The target is a DUF5675 domain-containing protein from unclassified Ackermannviridae.

Target sequence: MELELVSKRVVDGATLGDFYVDGEWVGFTLEDGPEGPEGKIDGKTRIPRGRYPIKFREVLSGKTKQYRNKAKYSSFFTWHLELQDVPNYEYVYIHAGNTPEHTLGCILVGYTQEWDKAFVGRSGDCFSAIYKRVQQALVDGDEVWITVQ

Starting binder sequence: QEKELSKDQLSDIIDNLELGEENAIALVRPFIKRGISPKAIAEQLKEVSEEVYKEFLEVMKKRLPEYYEEIEQ

Predicted complex (target, then binder):
């Protein structure tokens, strides 16, 4: 399975983009802004562009329990989807959220995106749909890769 | 005249309330800055569910007390 995040523009210090699963557009993305001359700033800068494996993070963390216990996610959510081998970044997930304050260095997805705002809408619905497809591929033993560009 | 949340924006607030108070305030604050009053948000949430409305008020009272005061006015 090949995921693709195509960056389009930076708005108010956030990166807006498009998300594809096996060539099919599945939503918009929101990330933090690019690194500046100071380099990485925890929770404030986006990951390096590159191609990364996706695996489950099989850790029963507080965040995993939170998602498993919420009505919107509890019927399907097992483990966070984690990007592997990201230089200088750890715990990089694809997850739900609408604003840069929700990113915490991760990738947010949503069905709607305002042209001039650092925002994605209907993120819970969009995340749920993407999660189920990626989850099925991982459970089937398929490799999942994301190209972030 | 007060602006209202769209159905998608209401759904996003409900989803973030369900995740936690940090998630909720990170979304509510930008909507208020766009000109949607705290009272309008509370009233729209009450139309959806009394339970969601009470949860929202508790979060506002705890984390955004200045906006909670606007809701009571």
């Amino acid at each position: 399975m090949e995921l693709e995040l195509v960056s389009k523009r930076v708005v108010d210090g956030a990166t807006l983009g498009d998300f594809y699963v096996d060539g099919e557009w599945v939503g918009f993305t929101l990330e933090d802004g690019p690194e500046g001359p100071e380099g990485k700033i925890d929770g404030k800068t986006r990951i390096p562009r590159g191609r990364y494996p996706i695996k489950f993070r099989e850790v029963l963390s507080g965040k995993t329990k939170q998602y498993r216990n919420k009505a919107k996610y509890s019927s399907f959510f097992t483990w966070h989807l984690e990007l592997q081998d990201v230089p200088n970044y750890e715990y990089v997930y694809i997850h739900a959220g609408n604003t840069p304050e929700h990113t915490l260095g991760c990738i947010l997805v949503g069905y709607t995106q305002e042209w001039d705002k650092a925002f994605v809408g209907r993120s819970g619905d969009c995340f749920s749909a993407i999660y189920k497809r990626v989850q099925q591929a991982l459970v089937d033993g398929d490799e999942v890769w994301i190209t972030v560009q | 005249q007060e602006k209202e949340l769209s159905k998608d924006q209401l759904s996003d607030i409900i989803d973030n309330l369900e995740l936690g108070e940090e998630n909720a305030i990170a979304l509510v604050r930008p909507f208020i800055k766009r000109g949607i009053s705290p009272k309008a948000i509370a009233e729209q949430l009450k139309e959806v569910s009394e339970e969601v409305y009470k949860e929202f008020l508790e979060v506002m009272k705890k984390r955004l007390p200045e906006y909670y005061e606007e809701i009571e006015q």

All structures here are computer models of the binder with its target, and every outcome is a prediction drawn from them, not a measurement.

The first variant makes two swaps in the binder, E18M and R34L, and ranks lower than the starting design. Binder E18, on helix 1, lies against target K70 and A71 and hydrogen-bonds to the backbone of that loop. Binder R34, on helix 2, forms a salt bridge with target E114. Both give way to nonpolar side chains, but the model cannot place the variant reliably, so the cause is unclear.

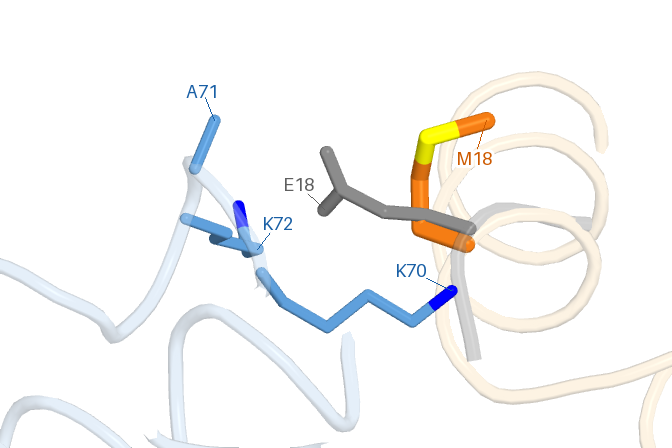
E18M near target K70, A71 and K72, with the old side chain in gray, the new one in orange and target residues in blue. The close-ups each come from a single predicted structure, whose polar contacts are dashed; the text follows the consensus of the predictions, so the two can differ.

With D8Q and N16S, predicted affinity falls. In the starting binder, D8 rests against target R122 and N16 hydrogen-bonds to target N98. Glutamine gives up a negative charge beside an arginine, and serine may be too short to reach the asparagine. No dependable pose is available to test either idea.

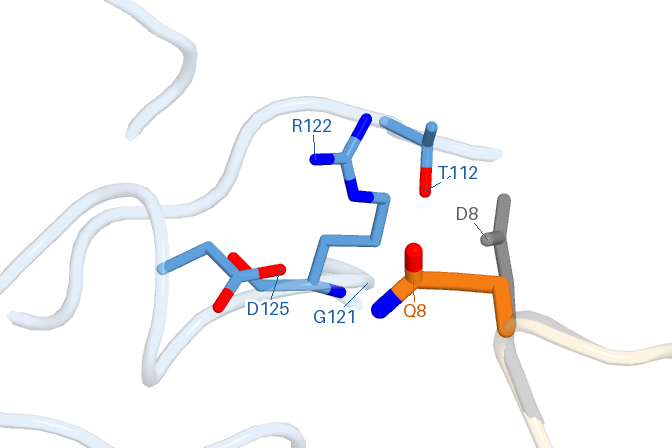
D8Q near target T112, G121, R122 and D125, with the variant laid onto the earlier design's pose.

The pair N23S and F31Y, both on helix 2, is inferior by the score. Binder N23 bonds to target H102 through its backbone, which serine could in principle also do. Binder F31 touches target F119, where tyrosine would bring a hydroxyl into a nonpolar contact. The variant's placement is too uncertain to blame either swap.

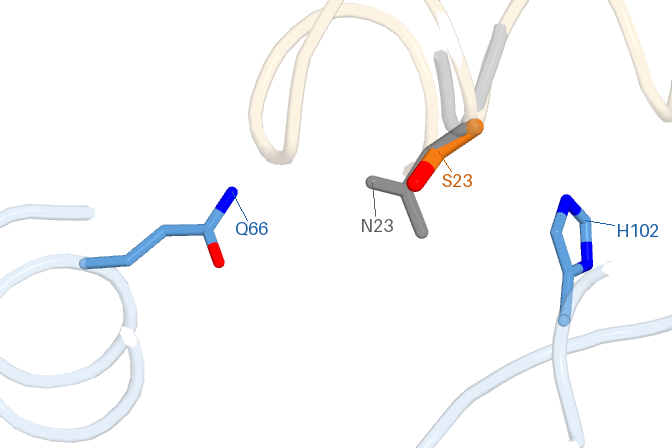
N23S near target Q66 and H102.

Combining L19F with P30F ranks far higher, and this variant becomes the running best. On helix 1, binder L19 touched target Q66 and Y67. Phenylalanine keeps those neighbors, extends to target K70 and Y73, and adds a backbone hydrogen bond to K70. On helix 2, binder P30 made no lasting contact, whereas F30 settles against target T99, A118 and F119. Both rings probably bury surface that the smaller residues left open, and removing proline may also steady the helix, though the credit cannot be divided. Meanwhile, binder R34 trades its salt bridge with target E114 for one with the target's D12.

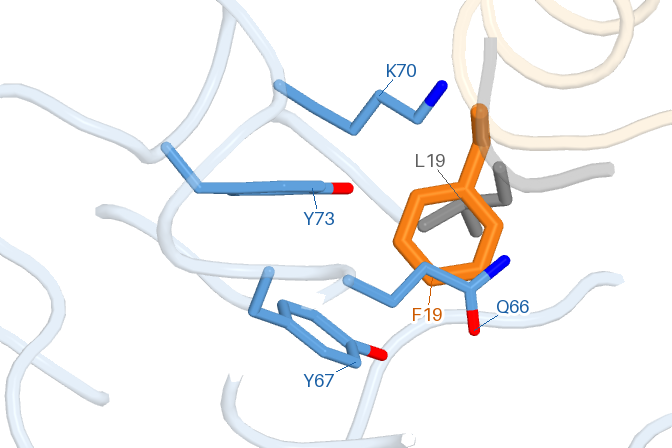
L19F among target Q66, Y67, K70 and Y73.

On this new background, the predicted effect of D8V with F31Y is strongly negative. Valine removes the acid that lay against target R122, and its branched shape is poorly suited to a helix. Tyrosine again adds a hydroxyl to the binder ring at position 31. Without a trustworthy pose, these remain possible reasons only.

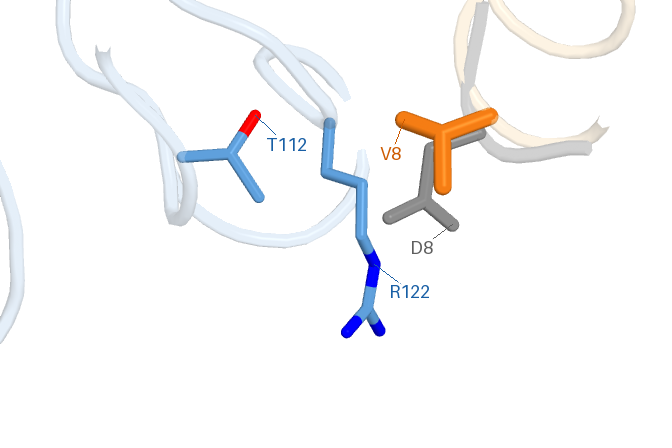
D8V near target T112 and R122.

D8A together with N16L ranks far below the running best. Alanine offers target R122 little surface and no charge, and a leucine side chain cannot replace the hydrogen bond from binder N16 to target N98. The model finds no convincing arrangement. Every variant lacking binder D8 has also carried another swap, so the aspartate's own contribution is unresolved.

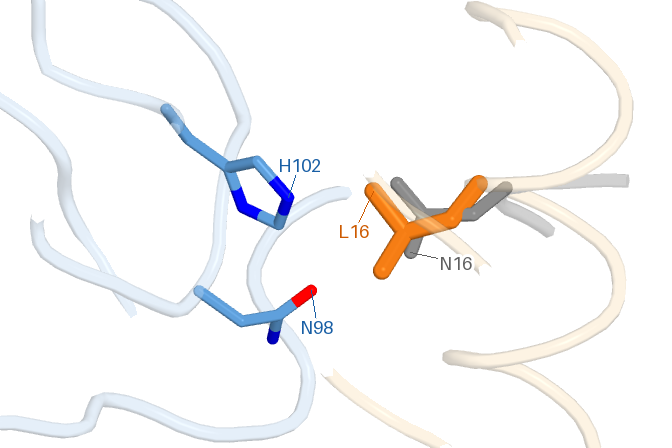
N16L near target N98 and H102.

The single swap R34E is predicted to be beneficial and is carried forward. The binder's arginine had paired with the target's D12. Glutamate gives up that salt bridge and lies along target W115 and K117. Contacts also form near the binder's N-terminus, where K3 meets target W115 while S6 and Q9 hydrogen-bond to target E114. A plausible reading is that removing a positive charge near target K117 lets this whole loop sit closer to the binder.

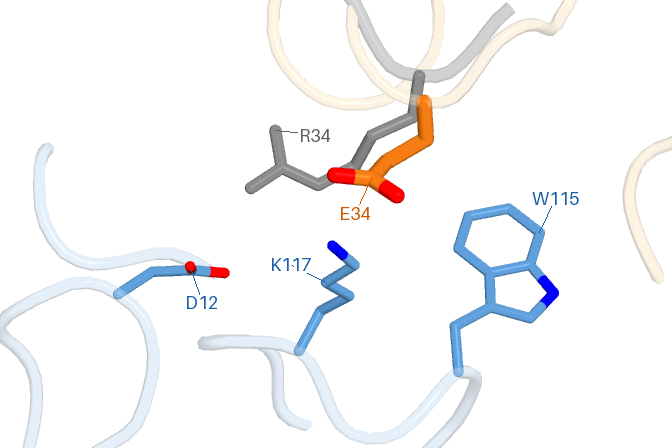
R34E near the target's D12, W115 and K117.

Predicted affinity falls sharply with L27V and F30M. Binder L27 spanned target N98 and F119, but the shorter valine reaches only N98. Methionine at binder position 30 still touches target T99 and F119 and meets K117, yet loses the ring's contact with W115. Binder K3, S6 and Q9 also lose their links to target W115 and E114. The loop seems to need more bulk from helix 2 than this pair supplies.

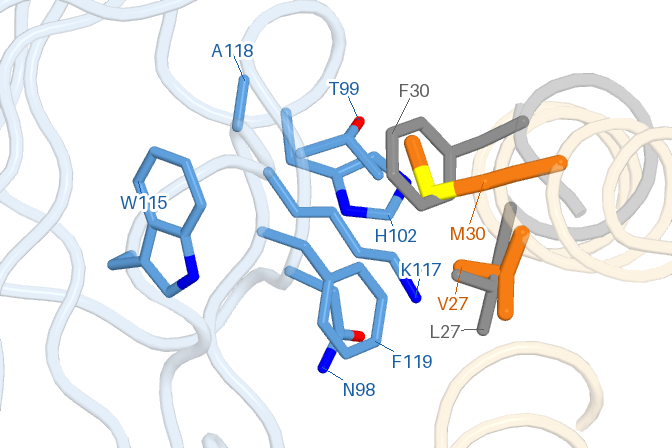
F30M and L27V among target N98, T99, H102, W115, K117, A118 and F119.

A variant carrying D12K and L27V is far inferior by the score. The binder's D12 nestles against target N98 and G121, hydrogen-bonding to N98 and to the backbone of R122. Lysine is longer, oppositely charged and unable to accept hydrogen bonds with its side chain. The pose is unresolved, and the shortening of binder L27 may share the blame.

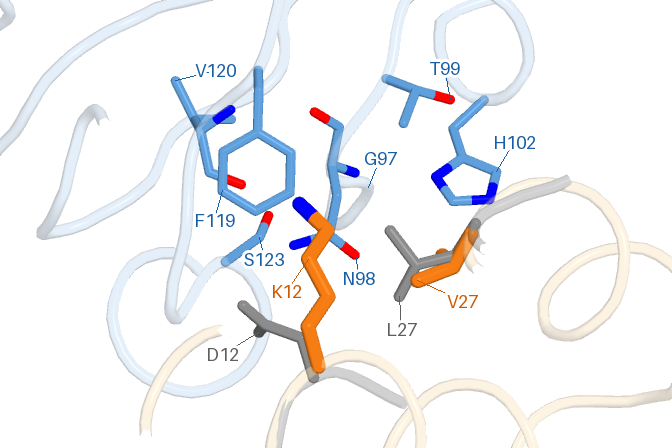
D12K and L27V near target G97, N98, T99, H102, F119, V120 and S123, with the variant laid onto the earlier design's pose.

D12L, made alone, is predicted to be strongly deleterious. Leucine is branched much like aspartate, but it lacks the oxygens that bond to target N98 and the R122 backbone. Although the variant yields no reliable pose, the loss belongs to this one position. It suggests that the site needs polar partners and that filling the space is not enough.

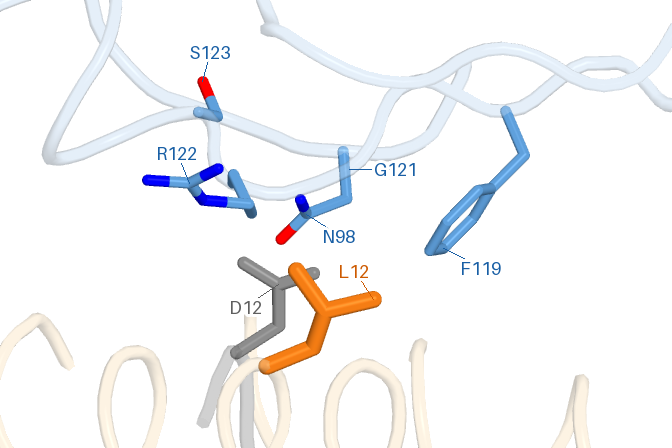
D12L near target N98, F119, G121, R122 and S123.

Swapping in E18L and E34K ranks the design far lower. Binder E18 made a backbone hydrogen bond to target K70, which the leucine only grazes. Lysine at binder position 34 stays beside target K117 but leaves W115, and binder K3 and S6 lose their hold on the same loop. This fits the idea that a positive charge is unwelcome here, though E18L may also contribute.

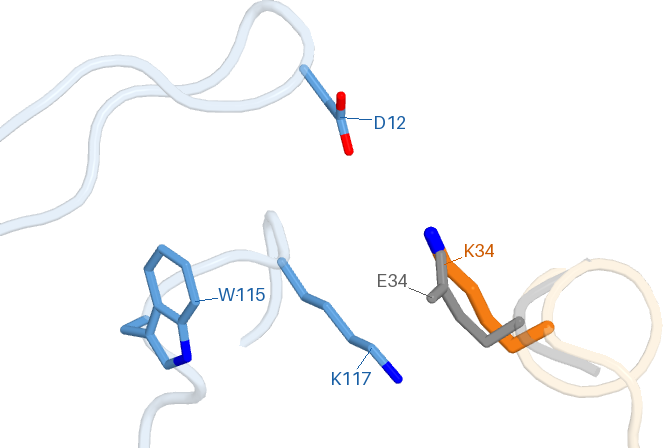
E34K near the target's D12, W115 and K117.

For F30Q with I36V, the predicted effect is large and negative. Binder F30 lay among target T99, W115 and F119, while binder I36, in the loop after helix 2, touched target W115. Putting a polar amide among those aromatic rings is the more drastic change, but the variant cannot be placed with confidence and the swaps are not separated.

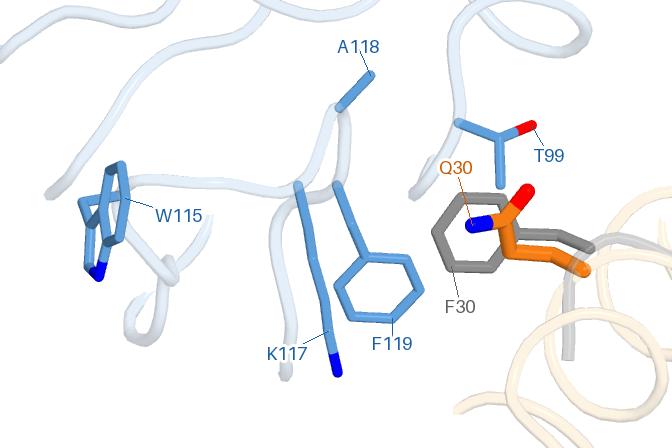
F30Q among target T99, W115, K117, A118 and F119.

Q9R by itself ranks lower. Binder Q9 hydrogen-bonded to target E114 and fitted against both E114 and W115. Arginine forms a salt bridge with E114 but gives up that close fit. Binder F30 gains contact with target A118, while binder K3 and F31 part from target W115 and binder S6 from target E114. The new charge pair apparently does not repay the disturbance around the tryptophan.

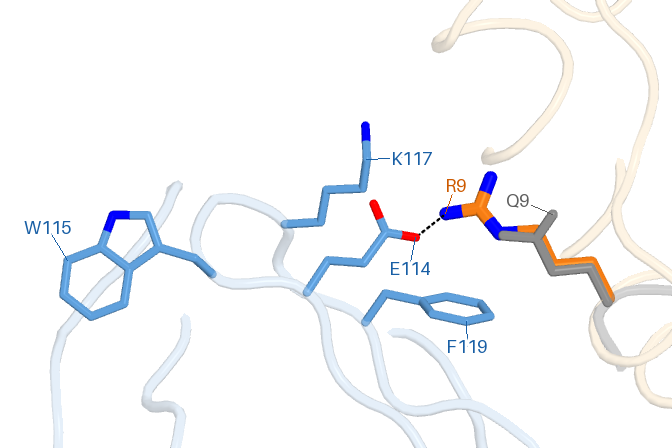
Q9R near target E114, W115, K117 and F119.

With A26I and I36V, predicted affinity rises, and the variant takes over as the running best. On helix 2, binder A26 reached only target E101, whereas isoleucine covers H102 as well. Valine at binder position 36 keeps the contact with target W115. The added coverage of the histidine is the likelier source of the gain, although neither swap is tested alone.

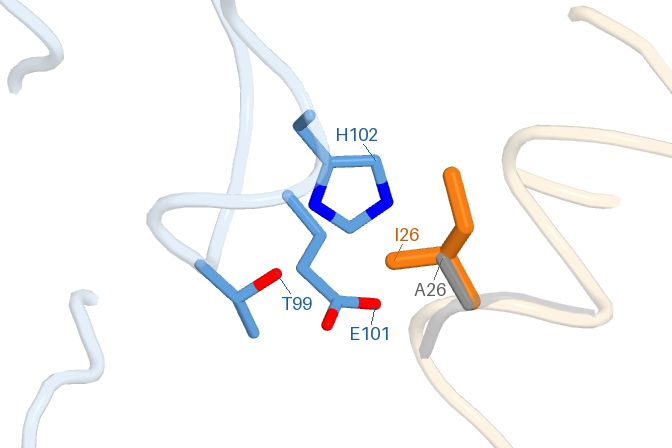
A26I near target T99, E101 and H102.

K3Q paired with E34T is inferior by the score. In the running best, binder K3 leans on target W115, and binder E34 lies along W115 and K117, now forming a salt bridge with the lysine. Neither replacement keeps a stable contact, and the hydrogen bonds from binder S6 and Q9 to target E114 disappear. Threonine is probably too short to reach the loop, though the loss of binder K3 could matter too.

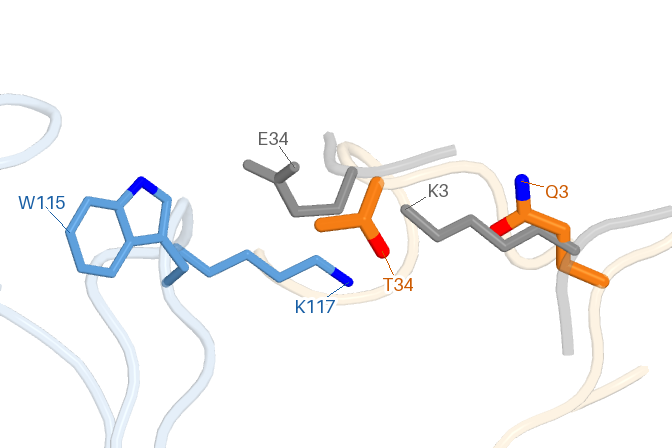
E34T and K3Q near target W115 and K117.

The swaps F30L and E34D bring a steep fall in predicted affinity. Binder F30 touched target T99, K117 and F119, and leucine retains only F119. Aspartate at binder position 34 preserves the salt bridge with target K117 but no longer lies against that residue or W115. Binder K3 and S6 detach again. Keeping the nonpolar character and the charge appears insufficient when both side chains shrink.

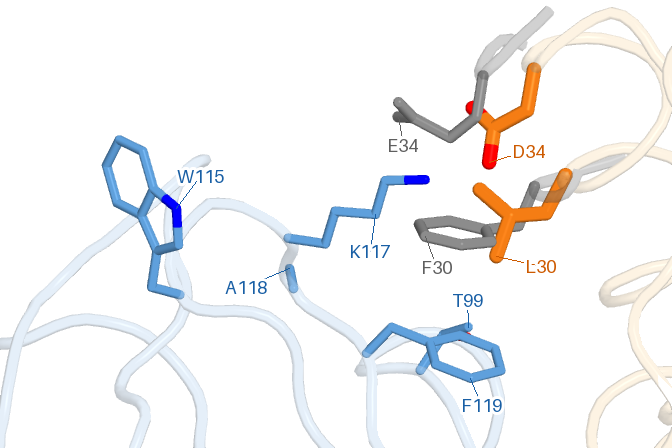
F30L and E34D near target T99, W115, K117, A118 and F119.

A variant with Q9K and D12S ranks much lower. Binder Q9 fitted against target E114, W115 and F119. Lysine makes a salt bridge with E114 and still touches F119, but, like arginine before it, leaves W115. Serine at binder position 12 keeps a hydrogen bond to target N98 while losing target G121 and the R122 backbone. Each swap preserves only part of the old fit, and either could account for the drop.

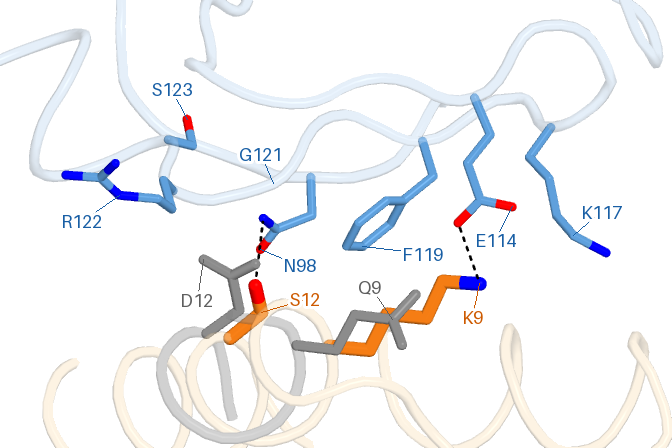
D12S and Q9K near target N98, E114, K117, F119, G121, R122 and S123.

Q9M with E34M is predicted to be roughly neutral, and the running best is retained. Binder M9 still lies against target E114, W115 and F119, and binder M34 against target W115 and K117. The hydrogen bond from position 9 and the salt bridge from position 34 are gone at little apparent net cost. Unless the swaps offset each other, reach and close packing seem to matter more here than those polar links.

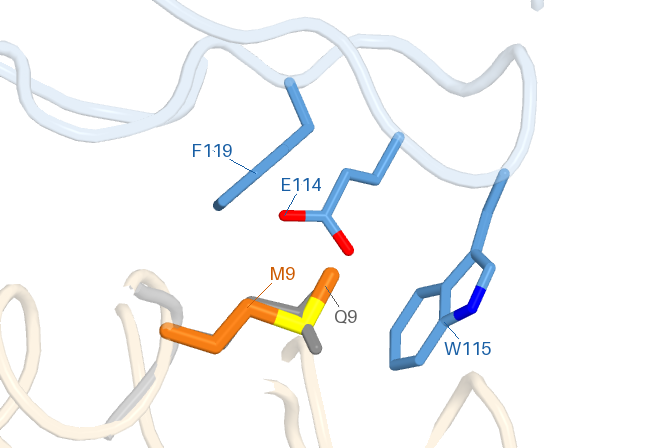
Q9M near target E114, W115 and F119.

F30P and E34R, which restore two starting residues, have a strongly negative predicted effect. Proline has no persistent contact in place of the ring that met target T99, K117 and F119. Arginine replaces the salt bridge to target K117 with a nearby like charge, and binder K3 and S6 lose target W115 and E114. Both changes plausibly loosen the grip on the same loop.

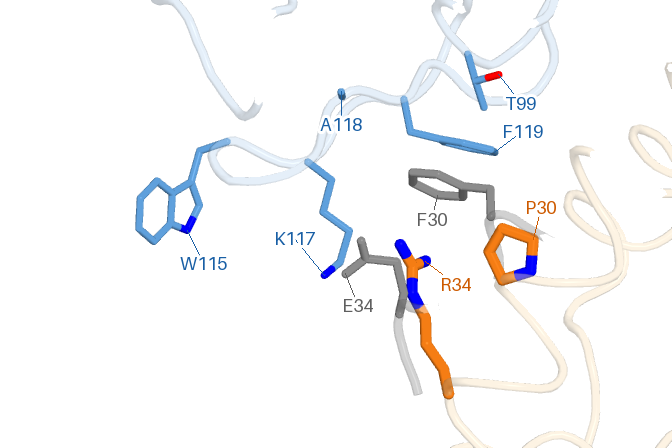
F30P and E34R near target T99, W115, K117, A118 and F119.

The best design overall carries L19F, A26I, P30F, R34E and I36V. It ranks far above the starting binder, and its interface is predicted with confidence.

Final binder sequence: QEKELSKDQLSDIIDNLEFGEENAIILVRFFIKEGVSPKAIAEQLKEVSEEVYKEFLEVMKKRLPEYYEEIEQ

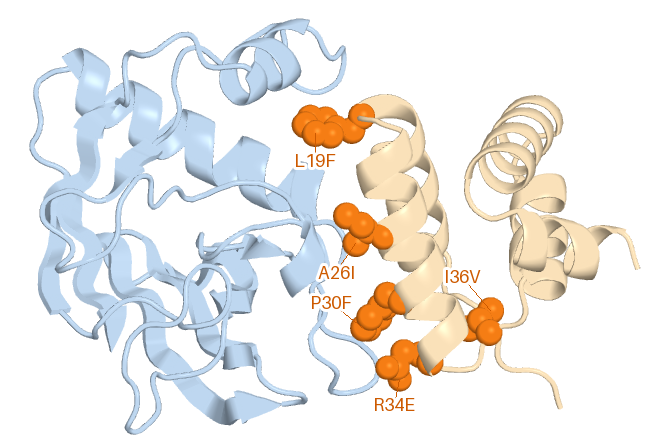
The whole final complex, with the target in pale blue, the binder in pale orange and side chains that differ from the start as orange spheres.

Against this target, the predictions favor broad nonpolar packing around a polar anchor. The anchor is aspartate at binder position 12, bonded to target N98 and the R122 backbone. The favored packing uses phenylalanine at binder position 19 against target Y67, K70 and Y73, and another at position 30 against target T99, K117 and F119. Binder I26 covers target H102, while binder L27 and F31 adjoin target F119. Most of these preferences rest on paired swaps, as does the weaker case for keeping binder D8, N16 and E18.

Beside target W115, the predictions favor side chains that are long enough to pack and carry no positive charge: glutamine or methionine at binder position 9, and glutamate or methionine at position 34. They disfavor lysine or arginine at either site, short residues at 34, smaller or polar substitutes for binder F30, and replacement of the binder's D12. A salt bridge at the expense of close contact with target W115 is expected to be a poor trade.